Mutating an antibody Fv against the copper chaperone CopZ

The target is the bacterial copper chaperone CopZ: MEKTFTVKGMTCMNCANHVKEALLKVDGVTSAKVDLEQKKATIEADSTVSDKALKDAVSDAGYKAKFGFFK

The starting Fv, numbered sequentially along each chain, is: VH: EVQLVESGGGLIQPGGSLRLSCSASEFPSEGTQDTWVRQAPGKGLEWVSIIKQLSVTFYADSVKGRFSISRDDSRNTLYLQMNSLRAEDTAVYYCARSDLRRNGLPGGAAFDIWGQGTMVTVSS VL: QSALTQPPSASGSPGQSVTISCTGTRSDIGGGRLVSWYQQHPGKAPKLIISEDSKRLSGVPARFSGSKSGNRASLTVSGLQTEDEADYYCSSRTDKPNHFVFGTGTKVTVL

The predicted pose of the binder on its target:
């Protein structure tokens, strides 16, 4: 599956790379892209990866994930 | 088609070190995951290590602290540095790649491209 | 590392069906994790034939099918042919993040 969500608090490429690394460590995530300007992350993962796991990984990296079509 | 070719196997004494190489015919795509899987003579497959983007790595407990996986994208080469080798590390070592997009599927969690293996023998 | 349990062997005559079980625990298959199947002919590298429990890769004959229920996956080879004589391994992720486990392997013999 593919999932795109907002990541708040990123101010530089080092921030974006920290978020990318944190997402790649989530079990079942196969790839991650982080767009600093749009404040978005896109991951590819199998169907077993939850929004909570992604949100927790981003939070542990020091940032905040926002999920949902309308956010 | 992507081709993987392992090299660097051989005979080594316990406690020794070897570095295995795996040459790939194509650059890894963004979702590519590379792995080492080994097979002792007459035995089954055993996962050893995996590397993802940004050199995010994971290891089987049996090799953690002794083996190090790495990838040089500019040379299309995957490596396995094996230190403190033991007799139980004797096996054919395969490199493998997950790139299931070739089959029209999303990025994969299974290894669809394999090398032919290189033999490592650890014996005194 | 706990391997997934497979029968050590299975056999059938040409045209018959053979089913190979792959049994795990809650730490792997039983936790809802996806199963892959590999075929290995003697002296050759493994070849992925089934991914995501039941999805055949391109070029894999339709006589190969996979299924999963609870902590058990199955590979069925229907219409068995002599070239199907090989070792078969299942594989899954485990409850350790980004860790993988293979099954113990099943030698299929075509009689």
């Amino acid at each position: 599956m593919e999932k795109t969500f907002t990541v708040k608090g990123m101010t530089c490429m080092n921030c974006a790379n920290h978020v990318k690394e944190a997402l790649l460590k989530v079990d079942g995530v196969t790839s991650a892209k982080v767009d600093l300007e749009q404040k978005k992350a896109t991951i590819e993962a199998d169907s077993t990866v939850s929004d909570k796991a992604l949100k927790d990984a981003v939070s542990d990296a020091g940032y905040k994930a926002k999920f949902g079509f309308f956010k | 088609e992507v081709q993987l070719v392992e090299s660097g196997g051989g005979l080594i004494q316990p406690g020794g070190s070897l570095r295995l190489s795996c040459s790939a015919s194509e650059f890894p795509s963004e979702g590519t995951q590379d792995t080492w899987v080994r097979q002792a003579p007459g035995k089954g497959l055993e996962w050893v290590s995996i590397i993802k983007q940004l050199s995010v790595t994971f290891y089987a407990d049996s090799v953690k602290g002794r083996f190090s996986i790495s990838r040089d994208d500019s040379r299309n080469t995957l490596y396995l540095q094996m230190n403190s080798l033991r007799a139980e590390d004797t096996a054919v070592y395969y490199c493998a790649r997950s790139d299931l997009r070739r089959n029209g599927l999303p990025g994969g969690a299974a290894f669809d491209i394999w090398g032919q293996g290189t033999m490592v023998t650890v014996s005194s | 590392q706990s391997a997934l349990t497979q029968p050590p062997s299975a056999s059938g005559s040409p045209g018959q069906s053979v089913t190979i079980s792959c049994t795990g625990t809650r730490s792997d298959i039983g936790g809802g994790r996806l199963v892959s199947w590999y075929q290995q002919h003697p002296g050759k590298a493994p070849k992925l034939i089934i991914s995501e429990d039941s999805k055949r890769l391109s070029g894999v004959p339709a006589r190969f099918s996979g299924s999963k229920s609870g902590n058990r996956a199955s590979l069925t080879v229907s219409g068995l042919q002599t070239e199907d004589e090989a070792d078969y391994y299942c594989s899954s992720r485990t409850d350790k993040p980004n860790h993988f486990v293979f099954g113990t392997g099943t030698k299929v013999t075509v009689l």

All structures and binding outcomes described here come from computation, and none has been measured.

Step 1 makes heavy-chain E30V + F58Q, and computed binding falls far below that of the starting design. Originally, heavy-chain E30 forms a salt bridge with target K33, and heavy-chain F58 rests against target K25. Valine removes the charge and glutamine the aromatic ring. The variant cannot be placed reliably on the target, so its contacts are unknown, and either loss could matter.

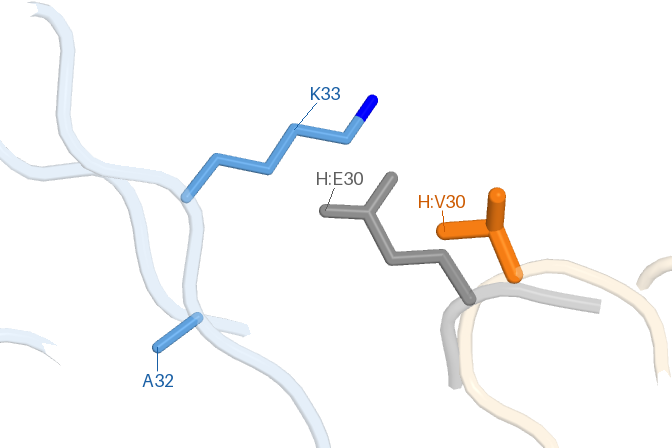
Heavy-chain E30V beside target A32 and K33, with the old side chain gray, the new one orange and target residues blue. The close-ups each come from a single predicted structure, whose polar contacts are dashed; only those that persist from model to model count as bonds in the text.

Step 2, heavy-chain R101E + light-chain G32F, is predicted to bind worse. Reversing the charge at heavy-chain 101 trades packing and a salt bridge with target E44 for a bridge to target K33. Light-chain F32 only grazes target T48, as glycine did, while light-chain R33 gains a bridge to target D27. New charge pairs evidently do not guarantee an improvement.

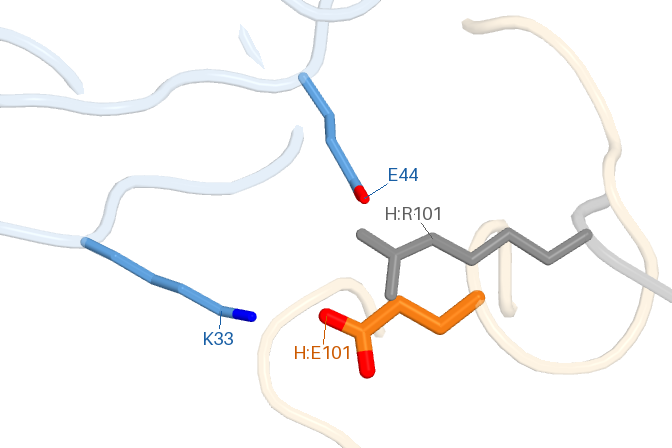
Heavy-chain R101E with target K33 and E44, the old binder overlaid on the new pose.

In step 3, heavy-chain R101H + light-chain N98M underperforms badly in silico. No dependable binding geometry emerges. Histidine, shorter and mostly neutral, is unlikely to preserve the bridge to target E44. Methionine lacks the polar amide of light-chain N98, which hydrogen-bonds to the backbone of target K25. The two effects cannot be separated.

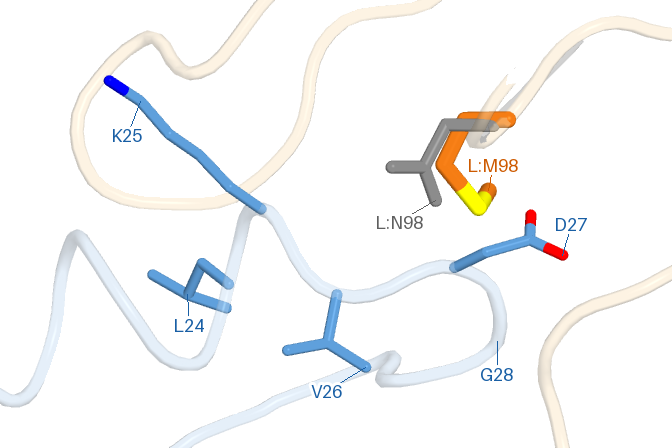
Light-chain N98M near target L24, K25, V26, D27 and G28.

Step 4 tries heavy-chain K52I + L54G, which is computed to be unfavorable. Heavy-chain K52 hydrogen-bonds to the backbone of target L24 and V29; isoleucine has no side-chain donor and leans on target T30 instead. Glycine gives up leucine's packing against target K20, E21 and L24. Contacts with target K25 and T48 also disappear elsewhere, suggesting a disturbance that spreads beyond the mutated positions.

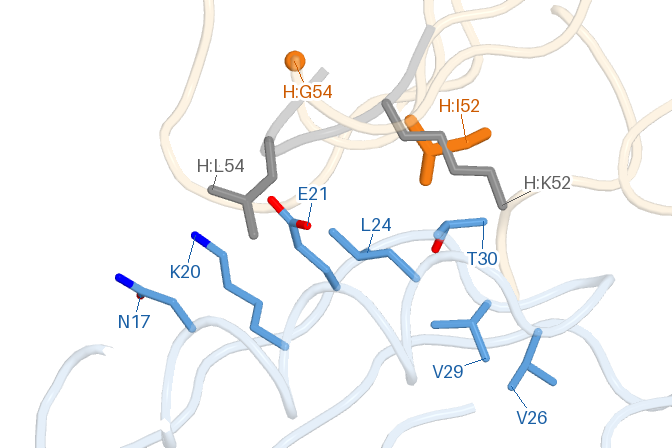
Heavy-chain K52I + L54G among target K20, E21, L24, V29 and T30.

With light-chain R93Y + T94S in step 5, computed binding goes down sharply. In the current lead, light-chain R93 forms salt bridges with target D27 and D46 and a hydrogen bond with target T48, whereas light-chain T94 hardly reaches target D27. The variant's placement is uncertain, but losing a positive charge between acidic residues seems the likelier cause.

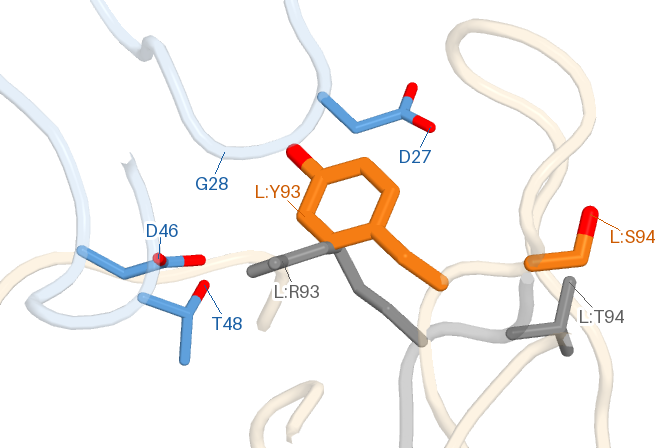
Light-chain R93Y + T94S with target D27, G28, D46 and T48.

Step 6 pairs heavy-chain L54I + light-chain P97M and is predicted to bind worse. Light-chain M97 makes fuller contact with target D27, and heavy-chain K52 adds a hydrogen bond to the backbone of target V26. However, heavy-chain I54 loses leucine's hold on the target helix, and heavy-chain Q53 leaves target S31. Isoleucine branches nearer the backbone than leucine, so shape may matter here as well as hydrophobicity.

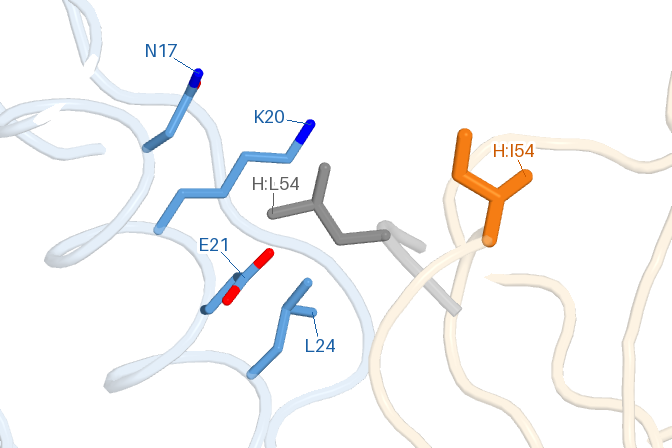
Heavy-chain L54I facing target N17, K20, E21 and L24.

Step 7, light-chain G32P + R93L, is computed to be strongly unfavorable. The complex has no trustworthy geometry. Proline could strain a loop that only brushes target T48, and leucine cannot pair with target D27 or D46. Together with step 5, this points toward a need for light-chain R93, although neither step changes it alone.

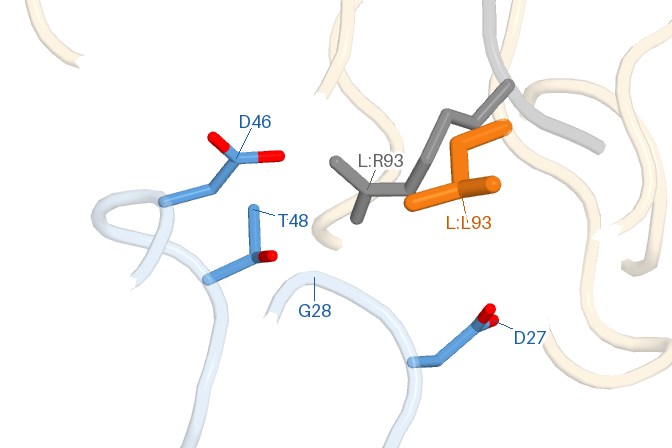
Light-chain R93L with target D27, G28, D46 and T48.

Heavy-chain S55G + V56I, in step 8, underperforms in silico. The larger isoleucine extends valine's contact with target L24 to target E21 and K25, but heavy-chain F58 comes away from that same lysine. Heavy-chain position 55 has no lasting contact in either form. Competition between neighbors, or added flexibility from glycine, may outweigh the broader packing.

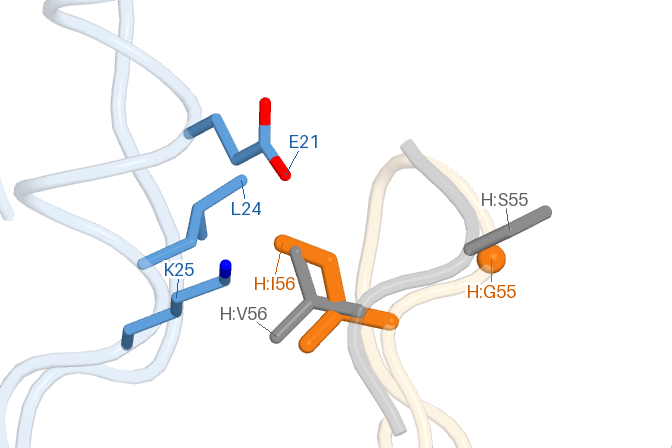
Heavy-chain S55G + V56I beside target E21, L24 and K25.

Step 9 introduces heavy-chain K52N + R101I, and computed binding drops steeply. The variant finds no reliable position on the target. Asparagine may be too short to reach the backbone of target L24 and V29 as lysine does, and isoleucine has no charge to offer target E44.

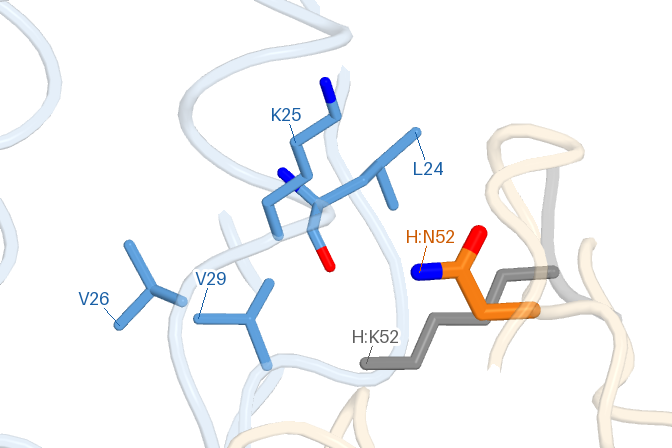
Heavy-chain K52N with target L24, K25, V26 and V29, the variant overlaid on the earlier design's pose.

In step 10, light-chain L34I + P97D is predicted to bind worse than the starting design, which remains the current lead. Isoleucine lies against target D46 as leucine did, and aspartate only skims target D27. Repulsion between those aspartates at light-chain 97 and target 27 is plausible, but the contacts change too little to explain the result.

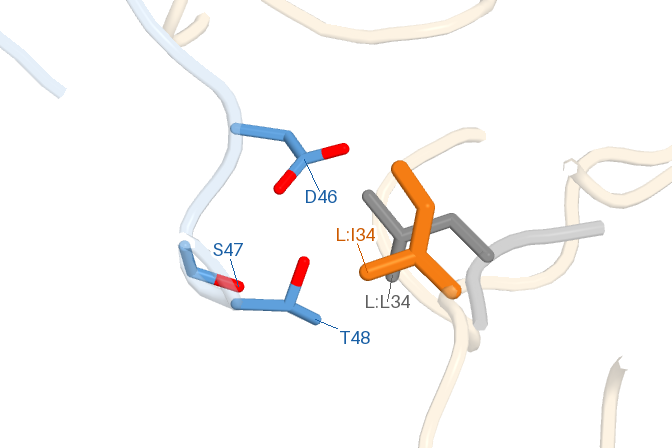
Light-chain L34I near target D46, S47 and T48.

Step 11 makes heavy-chain E30D + G31P, and computed binding goes up, so both mutations enter the current lead. The shorter aspartate loses the bridge to target K33, but proline settles against target S31, which glycine scarcely met. Elsewhere, the backbone of heavy-chain G107 hydrogen-bonds to target E44, and light-chain R93 and N98 both engage target G28. Proline may stiffen CDR-H1 in a useful shape, though the gain belongs to the pair.

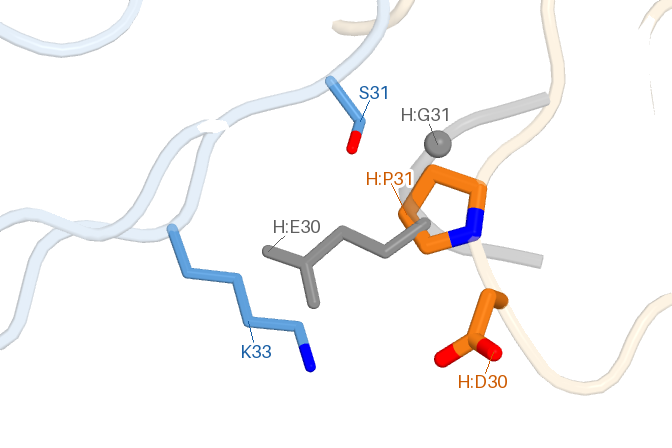
Heavy-chain E30D + G31P with target S31 and K33, the old binder overlaid on the new pose.

Step 12 adds heavy-chain G107L + A109F, a change computed to be unfavorable. Both larger CDR-H3 side chains meet target T30, and phenylalanine also covers target G28. The backbone hydrogen bond from heavy-chain 107 moves from target E44 to T30, while light-chain L34 loses contact with target T48. The added bulk may shift the Fv more than it fills empty space.

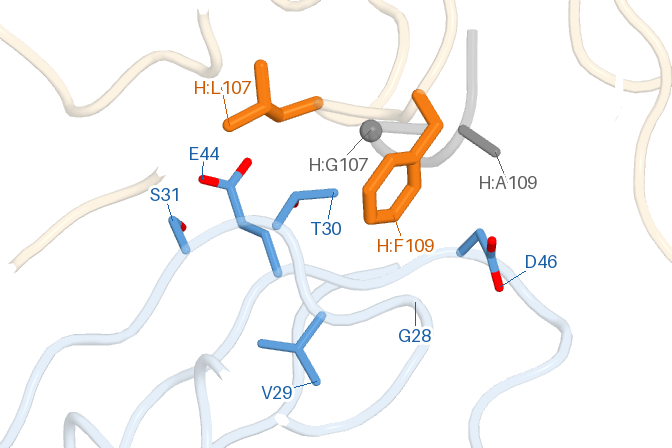
Heavy-chain G107L + A109F among target G28, T30, E44 and D46.

In step 13, heavy-chain D30E + R101K outperforms the current lead in silico and replaces it. Restoring glutamate recovers the salt bridge to target K33, now with heavy-chain P31 alongside. Lysine keeps a positive charge but gives up arginine's packing and bridge with target E44, only brushing target E2 and E44. That bridge appears dispensable here, although either mutation could account for the gain.

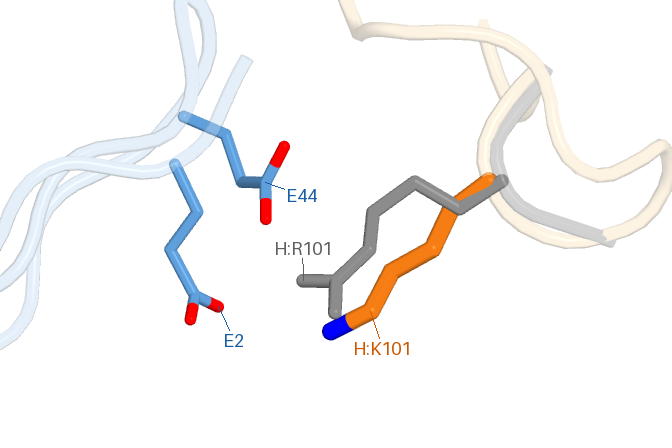
Heavy-chain R101K near target E2 and E44.

Step 14, heavy-chain Q33H + G107M, is predicted to bind much worse. Histidine keeps glutamine's packing against target T30 and adds a hydrogen bond to its backbone. Methionine presses on the same residue, where glycine made only glancing contact. Meanwhile, packing is lost between heavy-chain K52 and target L24, light-chain R93 and target G28, and light-chain P97 and target D27. As in step 12, crowding around target T30 may unsettle the wider interface.

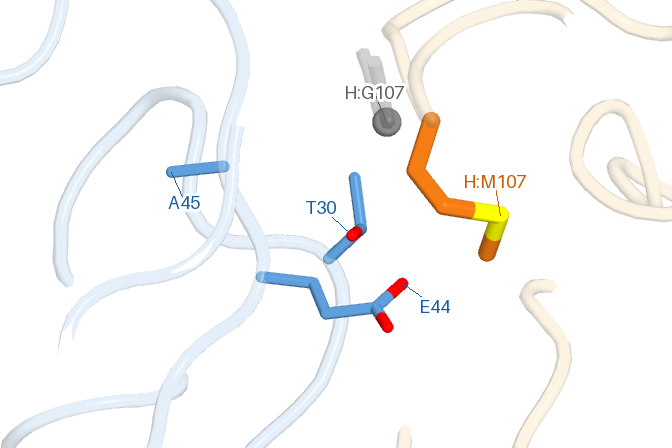
Heavy-chain G107M beside target T30, E44 and A45.

With heavy-chain K101R + light-chain G32N in step 15, computed binding goes down. Arginine regains its packing and salt bridge with target E44, and asparagine stays at the fringe of target T48, like glycine. These contacts do not explain the decline. Lysine may suit the heavy-chain position better, or the light-chain loop may need glycine's backbone freedom.

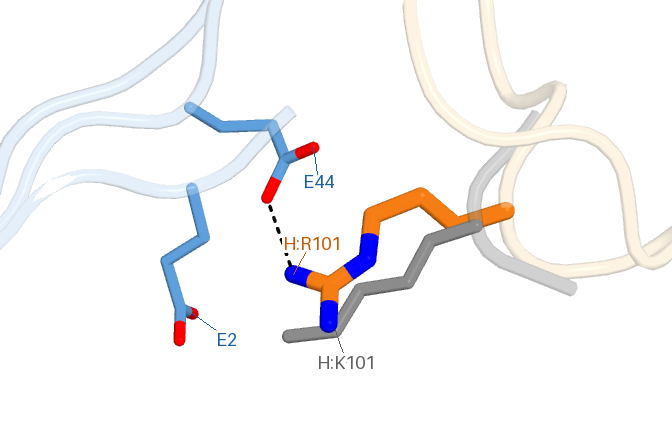
Heavy-chain K101R near target E2 and E44.

Step 16 tries heavy-chain P31H + light-chain L34V, which is computed to be highly unfavorable. Histidine still lies against target S31 and adds a hydrogen bond, but lacks proline's rigidity. The shorter valine largely withdraws from target D46 and T48. Heavy-chain F58 gains contact with target K25, yet interactions with target L24, D27 and G28 are lost. Loop shape and side-chain reach could both contribute.

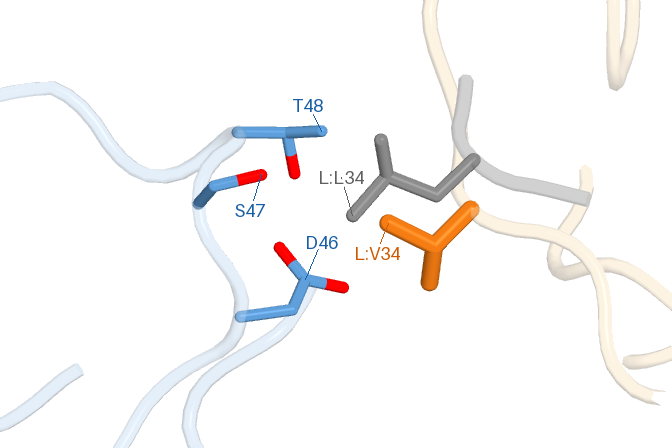
Light-chain L34V near target D46, S47 and T48.

Heavy-chain L54Q + P106R, in step 17, underperforms by a wide margin in silico. Arginine nestles against target M1, with a hydrogen bond between their backbones, where proline hardly touched. Polar glutamine, however, retains only a trace of leucine's contact with the helix, at target K20. Other residues gain contacts with target E21 and K33 and lose some with target G28 and S31. The gains apparently cannot replace the original fit.

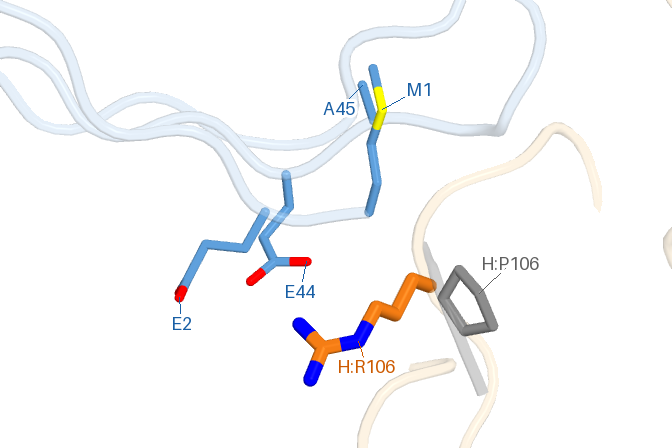
Heavy-chain P106R with target M1, E2, E44 and A45.

Step 18 combines heavy-chain L54G + light-chain L34F and is predicted to bind far worse. Phenylalanine preserves packing against target D46 and T48, but glycine again has no side chain to lay on the helix. Light-chain R93 and N98 lose their contacts with target G28, although heavy-chain F58 picks up target K25. The missing heavy-chain leucine is a likely contributor, consistent with steps 4, 6 and 17.

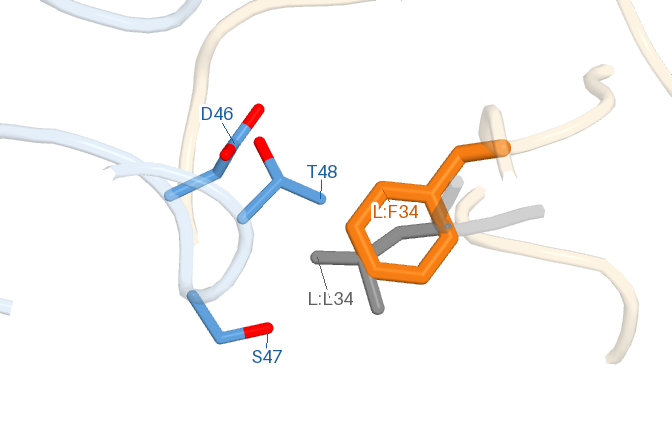
Light-chain L34F near target D46, S47 and T48.

The best design overall is the lead from step 13. It differs from the start by heavy-chain G31P + R101K, has a confidently modelled interface, and is predicted to bind far better.

Its sequence is: VH: EVQLVESGGGLIQPGGSLRLSCSASEFPSEPTQDTWVRQAPGKGLEWVSIIKQLSVTFYADSVKGRFSISRDDSRNTLYLQMNSLRAEDTAVYYCARSDLKRNGLPGGAAFDIWGQGTMVTVSS VL: QSALTQPPSASGSPGQSVTISCTGTRSDIGGGRLVSWYQQHPGKAPKLIISEDSKRLSGVPARFSGSKSGNRASLTVSGLQTEDEADYYCSSRTDKPNHFVFGTGTKVTVL

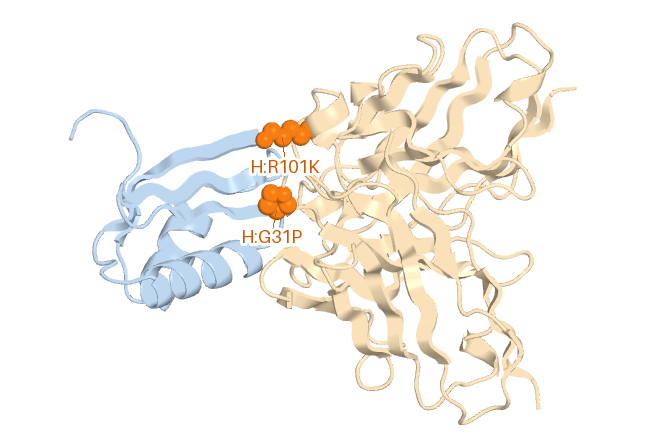
The whole final complex, with the target pale blue, the binder pale orange and side chains that differ from the start as orange spheres.

Against CopZ, the predictions favor a binder that combines hydrophobic packing on the helix with charge pairing at the acidic loops. Because mutations come in pairs, each positional preference is an inference. On the helix, the favored residues are leucine at heavy-chain 54 and a compact valine at heavy-chain 56, both against target L24. Beside them, the long polar side chains of heavy-chain K52 and Q53 hydrogen-bond to the target backbone. At the loops, the predictions favor arginine at light-chain 93 to pair with target D27 and D46, an amide at light-chain 98 to bond to the target backbone, and leucine at light-chain 34 to reach target D46 and T48.

Along the target's strands, the favored combination is proline at heavy-chain 31 against target S31, glutamate at heavy-chain 30 paired with target K33, and lysine at heavy-chain 101 near target E2 and E44. The predictions argue against removing the positive charges at heavy-chain 52 and 101 or light-chain 93, replacing heavy-chain L54, and adding bulk at heavy-chain G107 near target T30. They also caution against judging a mutation by its new contacts alone, since these often come with losses elsewhere in the interface.